# Mutating a nanobody against a Variovorax MJ0042 family protein

The target is the MJ0042 family finger-like domain-containing protein from Variovorax.

Target sequence: MALEKMLEVLRERLDVEKARDSQKAVWQAFWNEAQKESGKPIPCPFCFVHTNQVNRIIPLPNEGKVARGRCEVCRNEYRWPDADA

Starting nanobody, numbered sequentially along the chain: EVQLVESGGGLVEAGGSLRLSCVASGLDFSRADMAWFRQVPGQEREFVSHIYYIAGYTYYADSVKGRFTISRDNAKNAMYLQMNELKPDDTAVYYCAARETSAYGPPRPENYDFWGQGTQVTVSS

The predicted pose of the binder on its target:
């Protein structure tokens, strides 16, 4: 549930940043690979679209039921629901 | 023991082309990220190009984008760098580098675990 919401927010950001379909597919491959490992690095959609770099989003402390993460390079912040309700 | 062996360097006139090869052994090449760096004496190693094992995704330094093409052949445990439209500023020792972990972030020399001994590329005017 929380991971599905995170993915939804990050994929929407790819759309907002005008990612091409080929870019979305490659970004998705990095997301999928990240899910296979404990402590998984989550690829920043902004950096991927605008710099072609694969940079990780660092988790931040929640604000209530809202999860947060920030890219360690571009510093964009992403937010998604963390309630399993 | 991991070994990376570069070949294909040499002397070429400006505007010419060269193709570098890097053959790897002692690691799981299909799960390794590979890169090329270059170094001019007295300067730090400079990133040139990187190829991820994930999706075969490639990434280039701005100074070589459009002129250089990195590729890999997992069946041969090999990585290549096709260098076109060479300029005198491309003169350097070119190093093959590898890492076995999926490390994200800007390509810095300290993020690569294994290095080749280098091959000289000299571009004359």
């Amino acid at each position: 549930m929380a991971l599905e919401k995170m993915l939804e927010v990050l994929r929407e950001r790819l759309d907002v940043e005008k990612a091409r379909d080929s870019q979305k597919a490659v970004w998705q491959a990095f997301w999928n690979e990240a899910q296979k490992e404990s402590g998984k690095p989550i690829p920043c959609p902004f950096c991927f679209v605008h710099t072609n770099q694969v940079n990780r989003i660092i988790p931040l402390p929640n604000e209530g039921k809202v999860a947060r993460g920030r890219c360690e390079v571009c510093r964009n912040e992403y937010r998604w629901p963390d309630a399993d309700a | 023991e991991v070994q990376l062996v570069e070949s294909g360097g040499g002397l070429v006139e400006a505007g010419g082309s060269l193709r570098l090869s890097c053959v790897a052994s002692g690691l799981d090449f299909s799960r390794a990220d590979m890169a090329w760096f270059r170094q001019v004496p007295g300067q730090e190693r400079e990133f040139v190009s990187h190829i991820y094992y994930i999706a075969g995704y490639t990434y280039y330094a701005d100074s070589v984008k459009g002129r250089f093409t990195i590729s890999r052949d997992n069946a041969k445990n090999a990585m290549y760098l096709q260098m076109n439209e060479l300029k005198p500023d491309d003169t350097a020792v070119y190093y093959c580098a590898a890492r076995e972990t999926s490390a994200y972030g800007p390509p810095r020399p300290e993020n690569y675990d294994f290095w080749g001994q280098g091959t000289q590329v000299t571009v004359s005017s």

Every structure and outcome here comes from prediction, with nothing measured in an assay.

## Design 1: Y57→H

The Y57→H variant is predicted to bind more strongly, and it becomes the incumbent. In CDR2, histidine keeps tyrosine's packing against target V26, F30, F48 and N52 and its hydrogen bond to the N52 backbone, giving up only target V54. The smaller ring may let its neighbours settle: binder Y52 gains a hydrogen bond to the target's V54 backbone, and binder R31 a salt bridge with target E37.

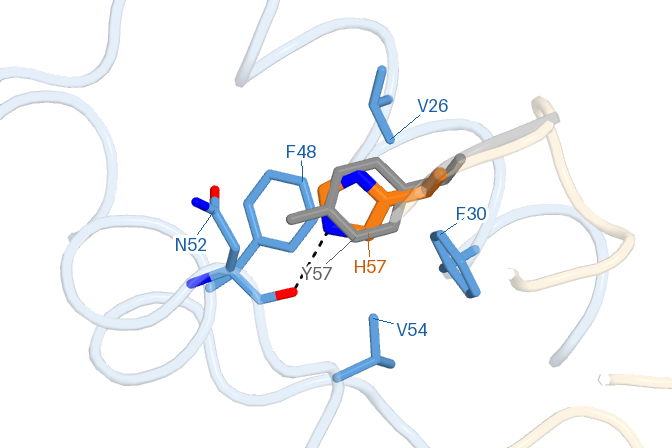
Y57→H beside target V26, F30, F48, N52 and V54, with the old side chain gray, the new one orange and target residues blue. Only one of the repeated predictions is pictured each time, with dashes for its possible hydrogen bonds; some don't hold up in repeat predictions, and the text doesn't count them.

## Design 2: Y52→A and I54→V

Note: Y52→A with I54→V is expected to weaken the complex greatly. In the incumbent, these CDR2 residues both cover target F30, with Y52 also reaching target V54 and I54 reaching A29 and E33. The variant cannot be placed reliably. Shrinking both plausibly removes too much hydrophobic surface, though their effects can't be separated.

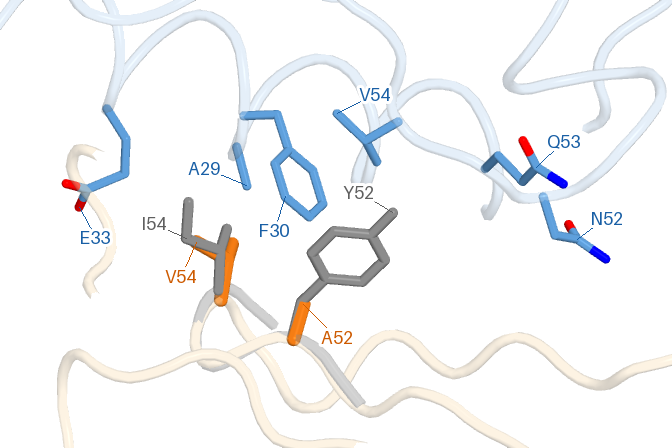
Y52→A and I54→V overlaid on the incumbent's pose, near target A29, F30, E33, N52, Q53 and V54.

## Design 3: H57→N

Bearing H57→N, the binder is predicted to hold the target far less strongly. Asparagine preserves the hydrogen bond to the target's N52 backbone and still meets V26 and F30, but no longer packs against F48 or N52. This suggests that the site needs a ring's flat surface as well as a polar group.

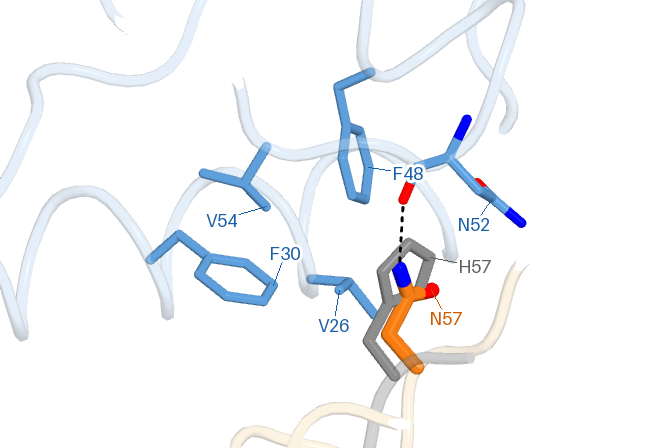
H57→N with target V26, F30, F48, N52 and V54.

## Design 4: Y52→F

The computed verdict on Y52→F is roughly unchanged binding, so the incumbent stays. Phenylalanine still lies against target F30 and V54 but lacks the hydroxyl that bonded to the V54 backbone. The bridge from binder R31 to target E37 also goes, while binder A55 picks up target V26. In this background, the ring appears sufficient.

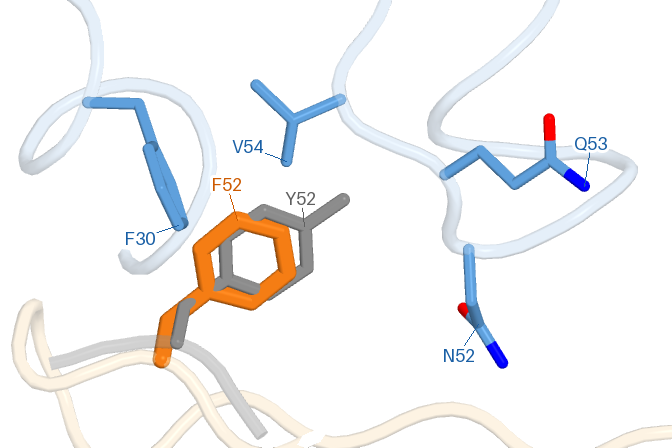
Y52→F with target F30, N52, Q53 and V54.

## Design 5: Y104→V and P106→V

The model says Y104→V with P106→V weakens the interface. In CDR3, Y104 rests on target P41, N55 and R56, whereas valine reaches only R56. Replacing P106 loses its contact with target V73 and leaves a glancing touch on N55. Lost surface could explain the drop, as could a looser loop without proline.

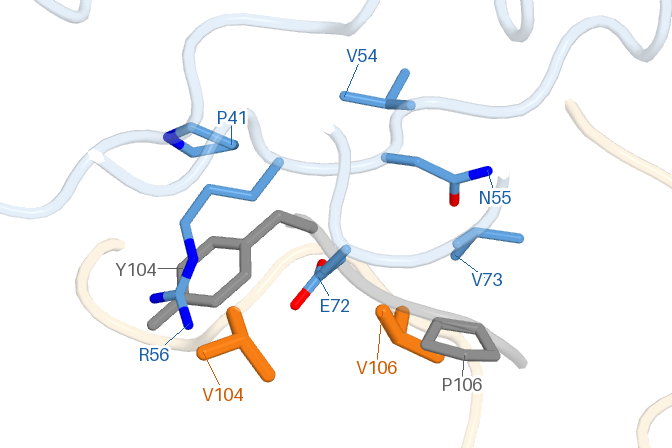
Y104→V and P106→V with target P41, V54, N55, R56, E72 and V73.

## Design 6: Y104→W and G105→L

The prediction places Y104→W with G105→L about level with the incumbent, which is retained. Tryptophan keeps target P41 and trades N55 and R56 for the more hydrophobic F30 and V54. Glycine only brushes target V54, N55 and E72, and leucine only brushes R56, while binder P106 loses target V73. Gains and losses may cancel.

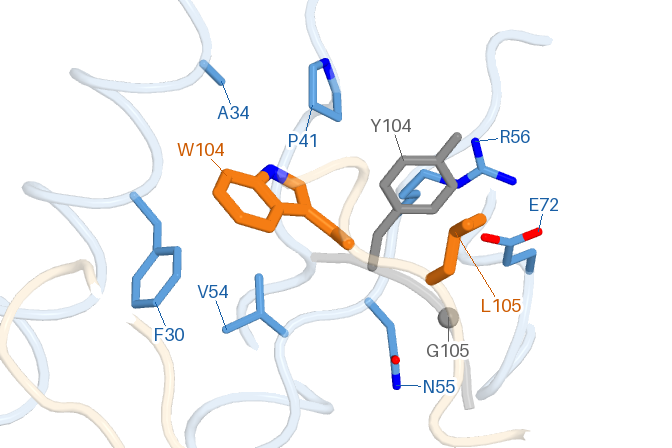
Y104→W and G105→L with target F30, A34, P41, V54, N55, R56 and E72.

## Design 7: I54→R and H57→K

The I54→R, H57→K variant is predicted to bind much less strongly. No dependable pose emerges. The original residues cover a largely nonpolar patch that includes target V26, A29, F30 and F48. Burying two flexible, charged side chains there is likely to be costly, even with the acidic target E33 nearby.

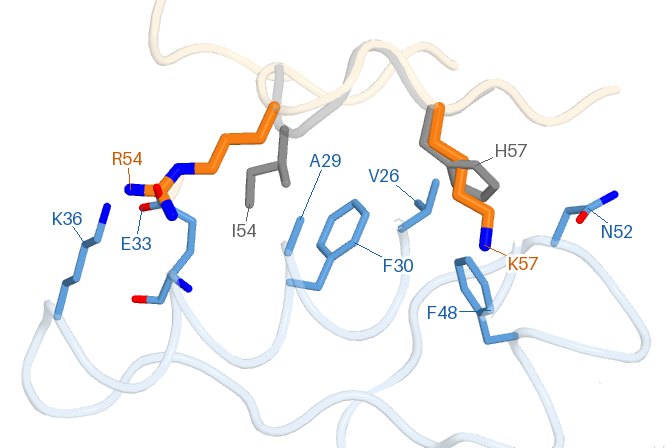
I54→R and H57→K overlaid on the incumbent's pose, near target V26, A29, F30, E33, K36, F48 and N52.

## Design 8: Y52→M and S102→D

Note: Y52→M with S102→D is expected to weaken the complex severely. Its placement on the target is uncertain. Methionine may be a poor substitute for the ring against target F30 and V54. However, aspartate also adds a charge to CDR3, where serine just grazes target K40 and P41, so either mutation could be responsible.

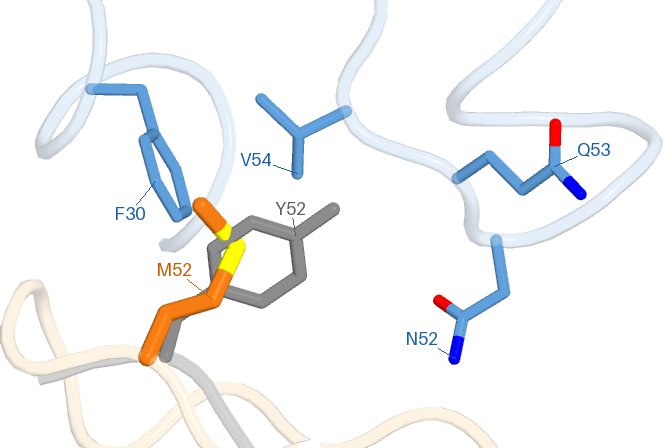
Y52→M with target F30, N52, Q53 and V54.

## Design 9: R99→Q and A103→V

Bearing R99→Q and A103→V, the binder is predicted to grip the target more strongly, and both mutations join the incumbent. Neither CDR3 position makes a persistent target contact before or after. Binder A55 gains target V26, but binder Y52 loses its hydrogen bond and Y104 loses target R56. These contacts don't explain the gain, which might come from loop shape or charge.

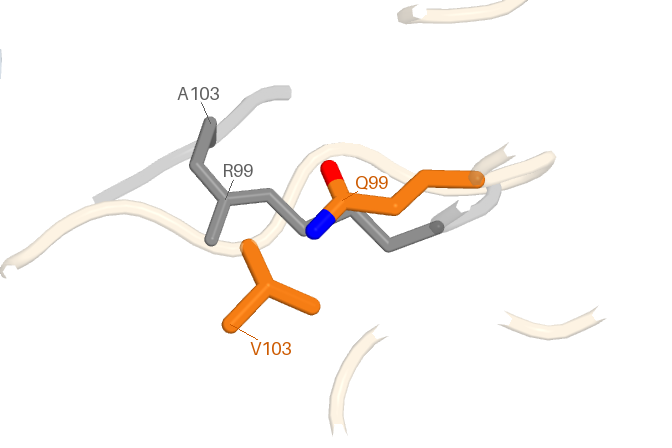
R99→Q and A103→V, with no target residue close enough to show.

## Design 10: P107→S

The computed verdict on P107→S is sharply reduced binding. This CDR3 proline hardly meets target Q53, yet without it the model finds no convincing pose. Direct contact can't account for that. Proline restricts the backbone, so it may hold the loop in a shape that fits the target.

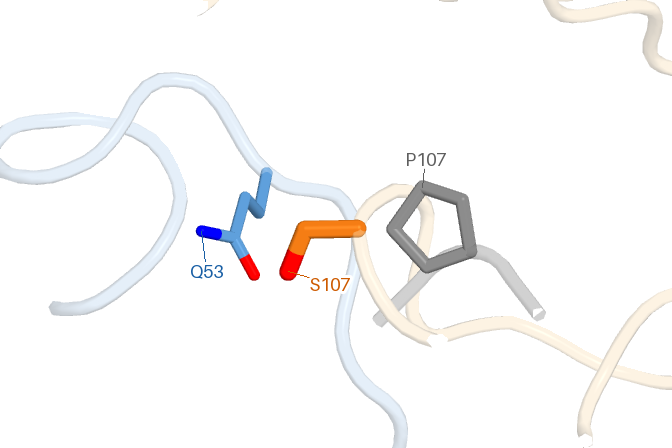
P107→S with target Q53.

## Design 11: Y52→F

The model says Y52→F now weakens the interface drastically. The variant has no reliable pose, although the same mutation was neutral before Q99 and V103 arrived. In this incumbent, Y52 packs against target F30 and V54 without the hydrogen bond, so a lost bond isn't the explanation. Tolerance apparently depends on the surrounding sequence.

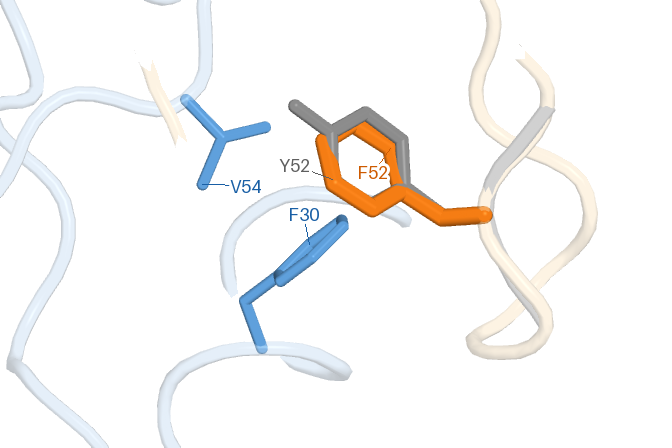
Y52→F overlaid on the incumbent's pose, near target F30 and V54.

## Design 12: T58→S

The prediction puts T58→S roughly even with the incumbent, so threonine stays. Both side chains make only marginal contact with target N52, suggesting that the methyl group contributes little. Next door in CDR2, Y59 loses its hydrogen bond to target Q53 without an evident penalty.

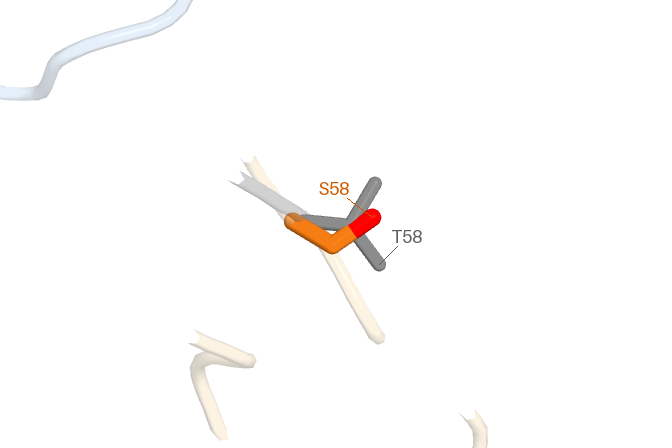
T58→S, with no target residue near enough to draw.

## Design 13: A55→G and Y59→F

The A55→G, Y59→F variant is predicted to bind less strongly. Glycine gives up alanine's contact with target V26 and makes CDR2 more flexible. Phenylalanine keeps the packing on target N52 and Q53 but cannot hydrogen-bond to Q53. That bond seemed dispensable in design 12, which casts suspicion on glycine without isolating it.

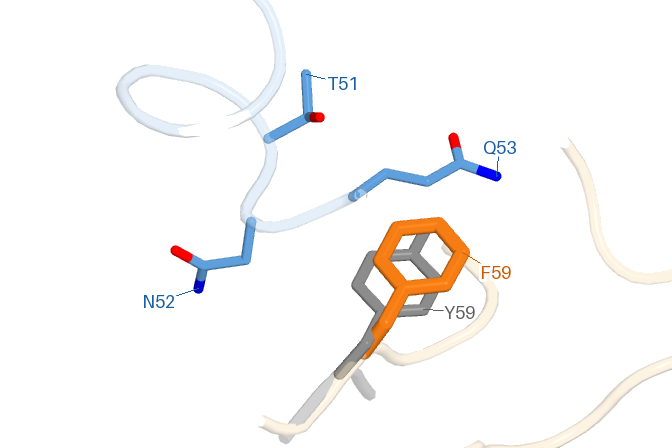
Y59→F with target T51, N52 and Q53.

## Design 14: I54→F and A55→V

Note: I54→F with A55→V is expected to weaken the complex substantially. The model cannot settle on a pose. Binder I54 and A55 sit against the target helix, the first on A29, F30 and E33 and the second on V26. Both replacements are hydrophobic but larger, so crowding is a reasonable guess.

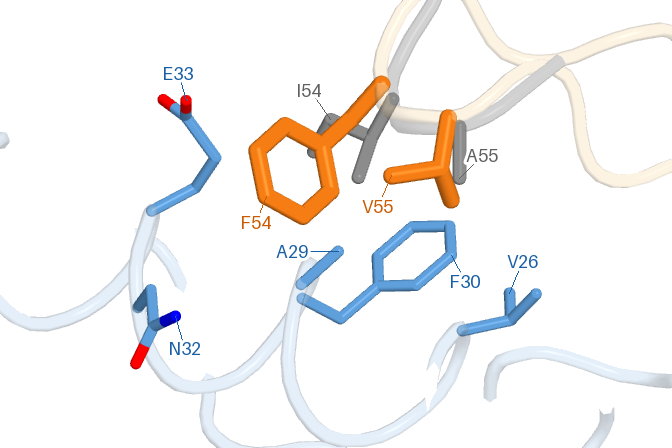
I54→F and A55→V overlaid on the incumbent's pose, near target V26, A29, F30, N32 and E33.

## Design 15: G56→N and S102→P

Bearing G56→N and S102→P, the binder is predicted to bind more tightly, making this the new incumbent. Neither new residue contacts the target consistently, and serine's light touch on target K40 disappears. Binder Y52 regains its hydrogen bond to the target's V54 backbone, and binder Y59 adds target T51. Removing a glycine and adding a proline may steady the loops.

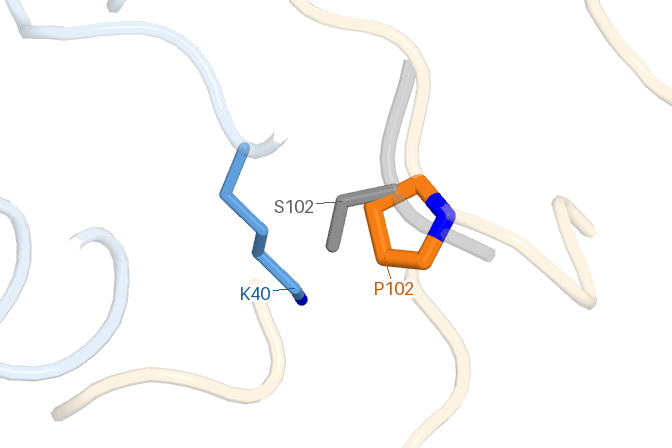
S102→P with target K40.

## Design 16: Y52→F and T58→L

The computed verdict on Y52→F with T58→L is reduced binding. Phenylalanine retains target F30 and V54 but drops the backbone hydrogen bond, and leucine skims target N52 just as threonine does. Binder Y59 also loses target T51 and its bond to Q53. Either mutation could contribute, but phenylalanine has yet to offer an advantage over tyrosine.

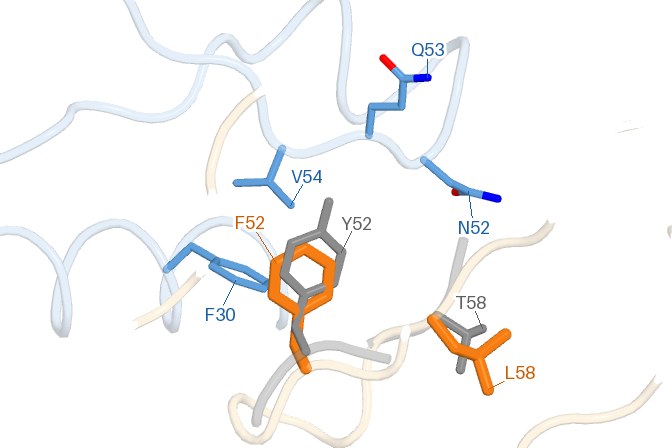
Y52→F and T58→L with target F30, N52, Q53 and V54.

## Design 17: Y104→W and P106→V

The model says Y104→W with P106→V leaves the interface about as strong, and the incumbent stands. Tryptophan keeps target F30, P41 and V54 and adds A34, P43 and R56, while valine loosens proline's contact with target V73. Set beside design 5, this suggests that a large aromatic suits position 104, though the backgrounds differ.

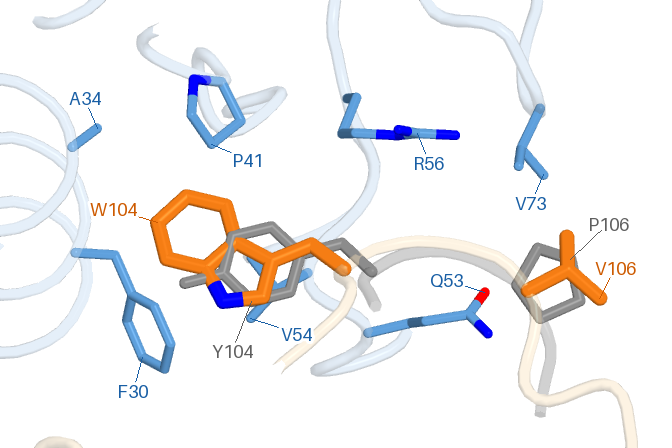
Y104→W and P106→V with target F30, A34, P41, Q53, V54, R56 and V73.

## Design 18: Y59→L and G105→N

The prediction places Y59→L with G105→N above the incumbent, and both are kept. Leucine holds target N52 but releases T51 and Q53. Asparagine preserves glycine's backbone hydrogen bond with target V54, adds bonds to E72 and the R56 backbone, and packs against V73. Elsewhere, binder T58 gains a backbone bond to target N52, while binder Y52 loses its bond. The amide's fit to this polar site is the likelier source of the gain, though it isn't tested alone.

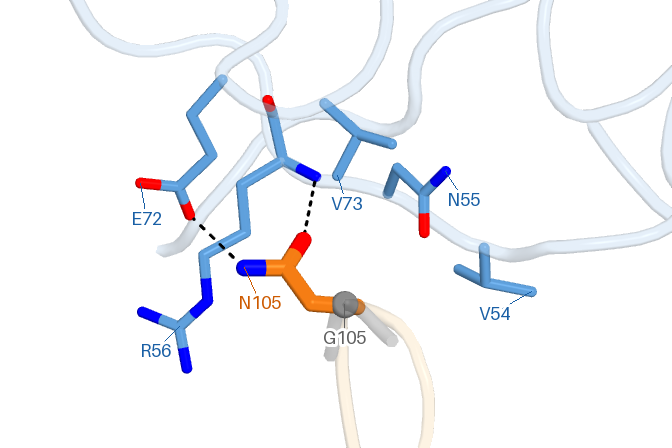
G105→N with target V54, N55, R56, E72 and V73.

## Design 19: H57→Y

The H57→Y variant is expected to bind less strongly, so histidine stays. Tyrosine adds packing on target N52 and V54, but binder A55 loses target V26 and binder T58 loses its bond to N52. As in design 1, the larger ring touches more yet seems to leave its neighbours less well seated.

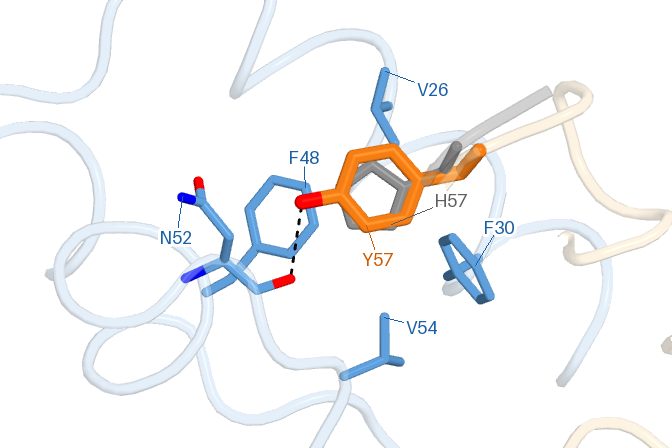
H57→Y with target V26, F30, F48, N52 and V54.

## What this target wants from a binder

Design 18 is the best overall, with a confidently modelled interface and far better predicted binding than the start. It carries G56→N, Y57→H, Y59→L, R99→Q, S102→P, A103→V and G105→N.

Final sequence: EVQLVESGGGLVEAGGSLRLSCVASGLDFSRADMAWFRQVPGQEREFVSHIYYIANHTLYADSVKGRFTISRDNAKNAMYLQMNELKPDDTAVYYCAAQETPVYNPPRPENYDFWGQGTQVTVSS

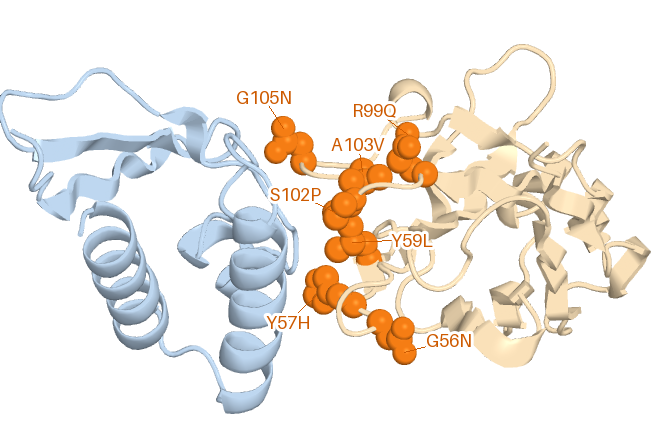
The final complex, with the target pale blue, the binder pale orange and side chains that differ from the start as orange spheres.

The predictions favor a closely fitted CDR2 over target V26, A29, F30 and F48. That means tyrosine at binder position 52, isoleucine at 54, a small alanine at 55 and histidine at 57, where both tyrosine and asparagine do worse. Binder R31 and Y53 provide a salt bridge and a hydrogen bond to target E33, though neither was varied.

In CDR3, they favor a large aromatic at 104 against target P41 and V54, and proline at 107. Asparagine at 105 supplies hydrogen bonds around target R56 and E72. It arrived in a pair, as did the apparently indirect changes at binder positions 56, 99, 102 and 103, so individual credit remains uncertain.

The changes to avoid, on these predictions, are charging binder positions 54 and 57 together, enlarging 54 and 55 together, removing the ring at 52 or 57, and replacing P107 with serine. Even phenylalanine at 52 is a risk, since it is tolerated in only one of the backgrounds tried.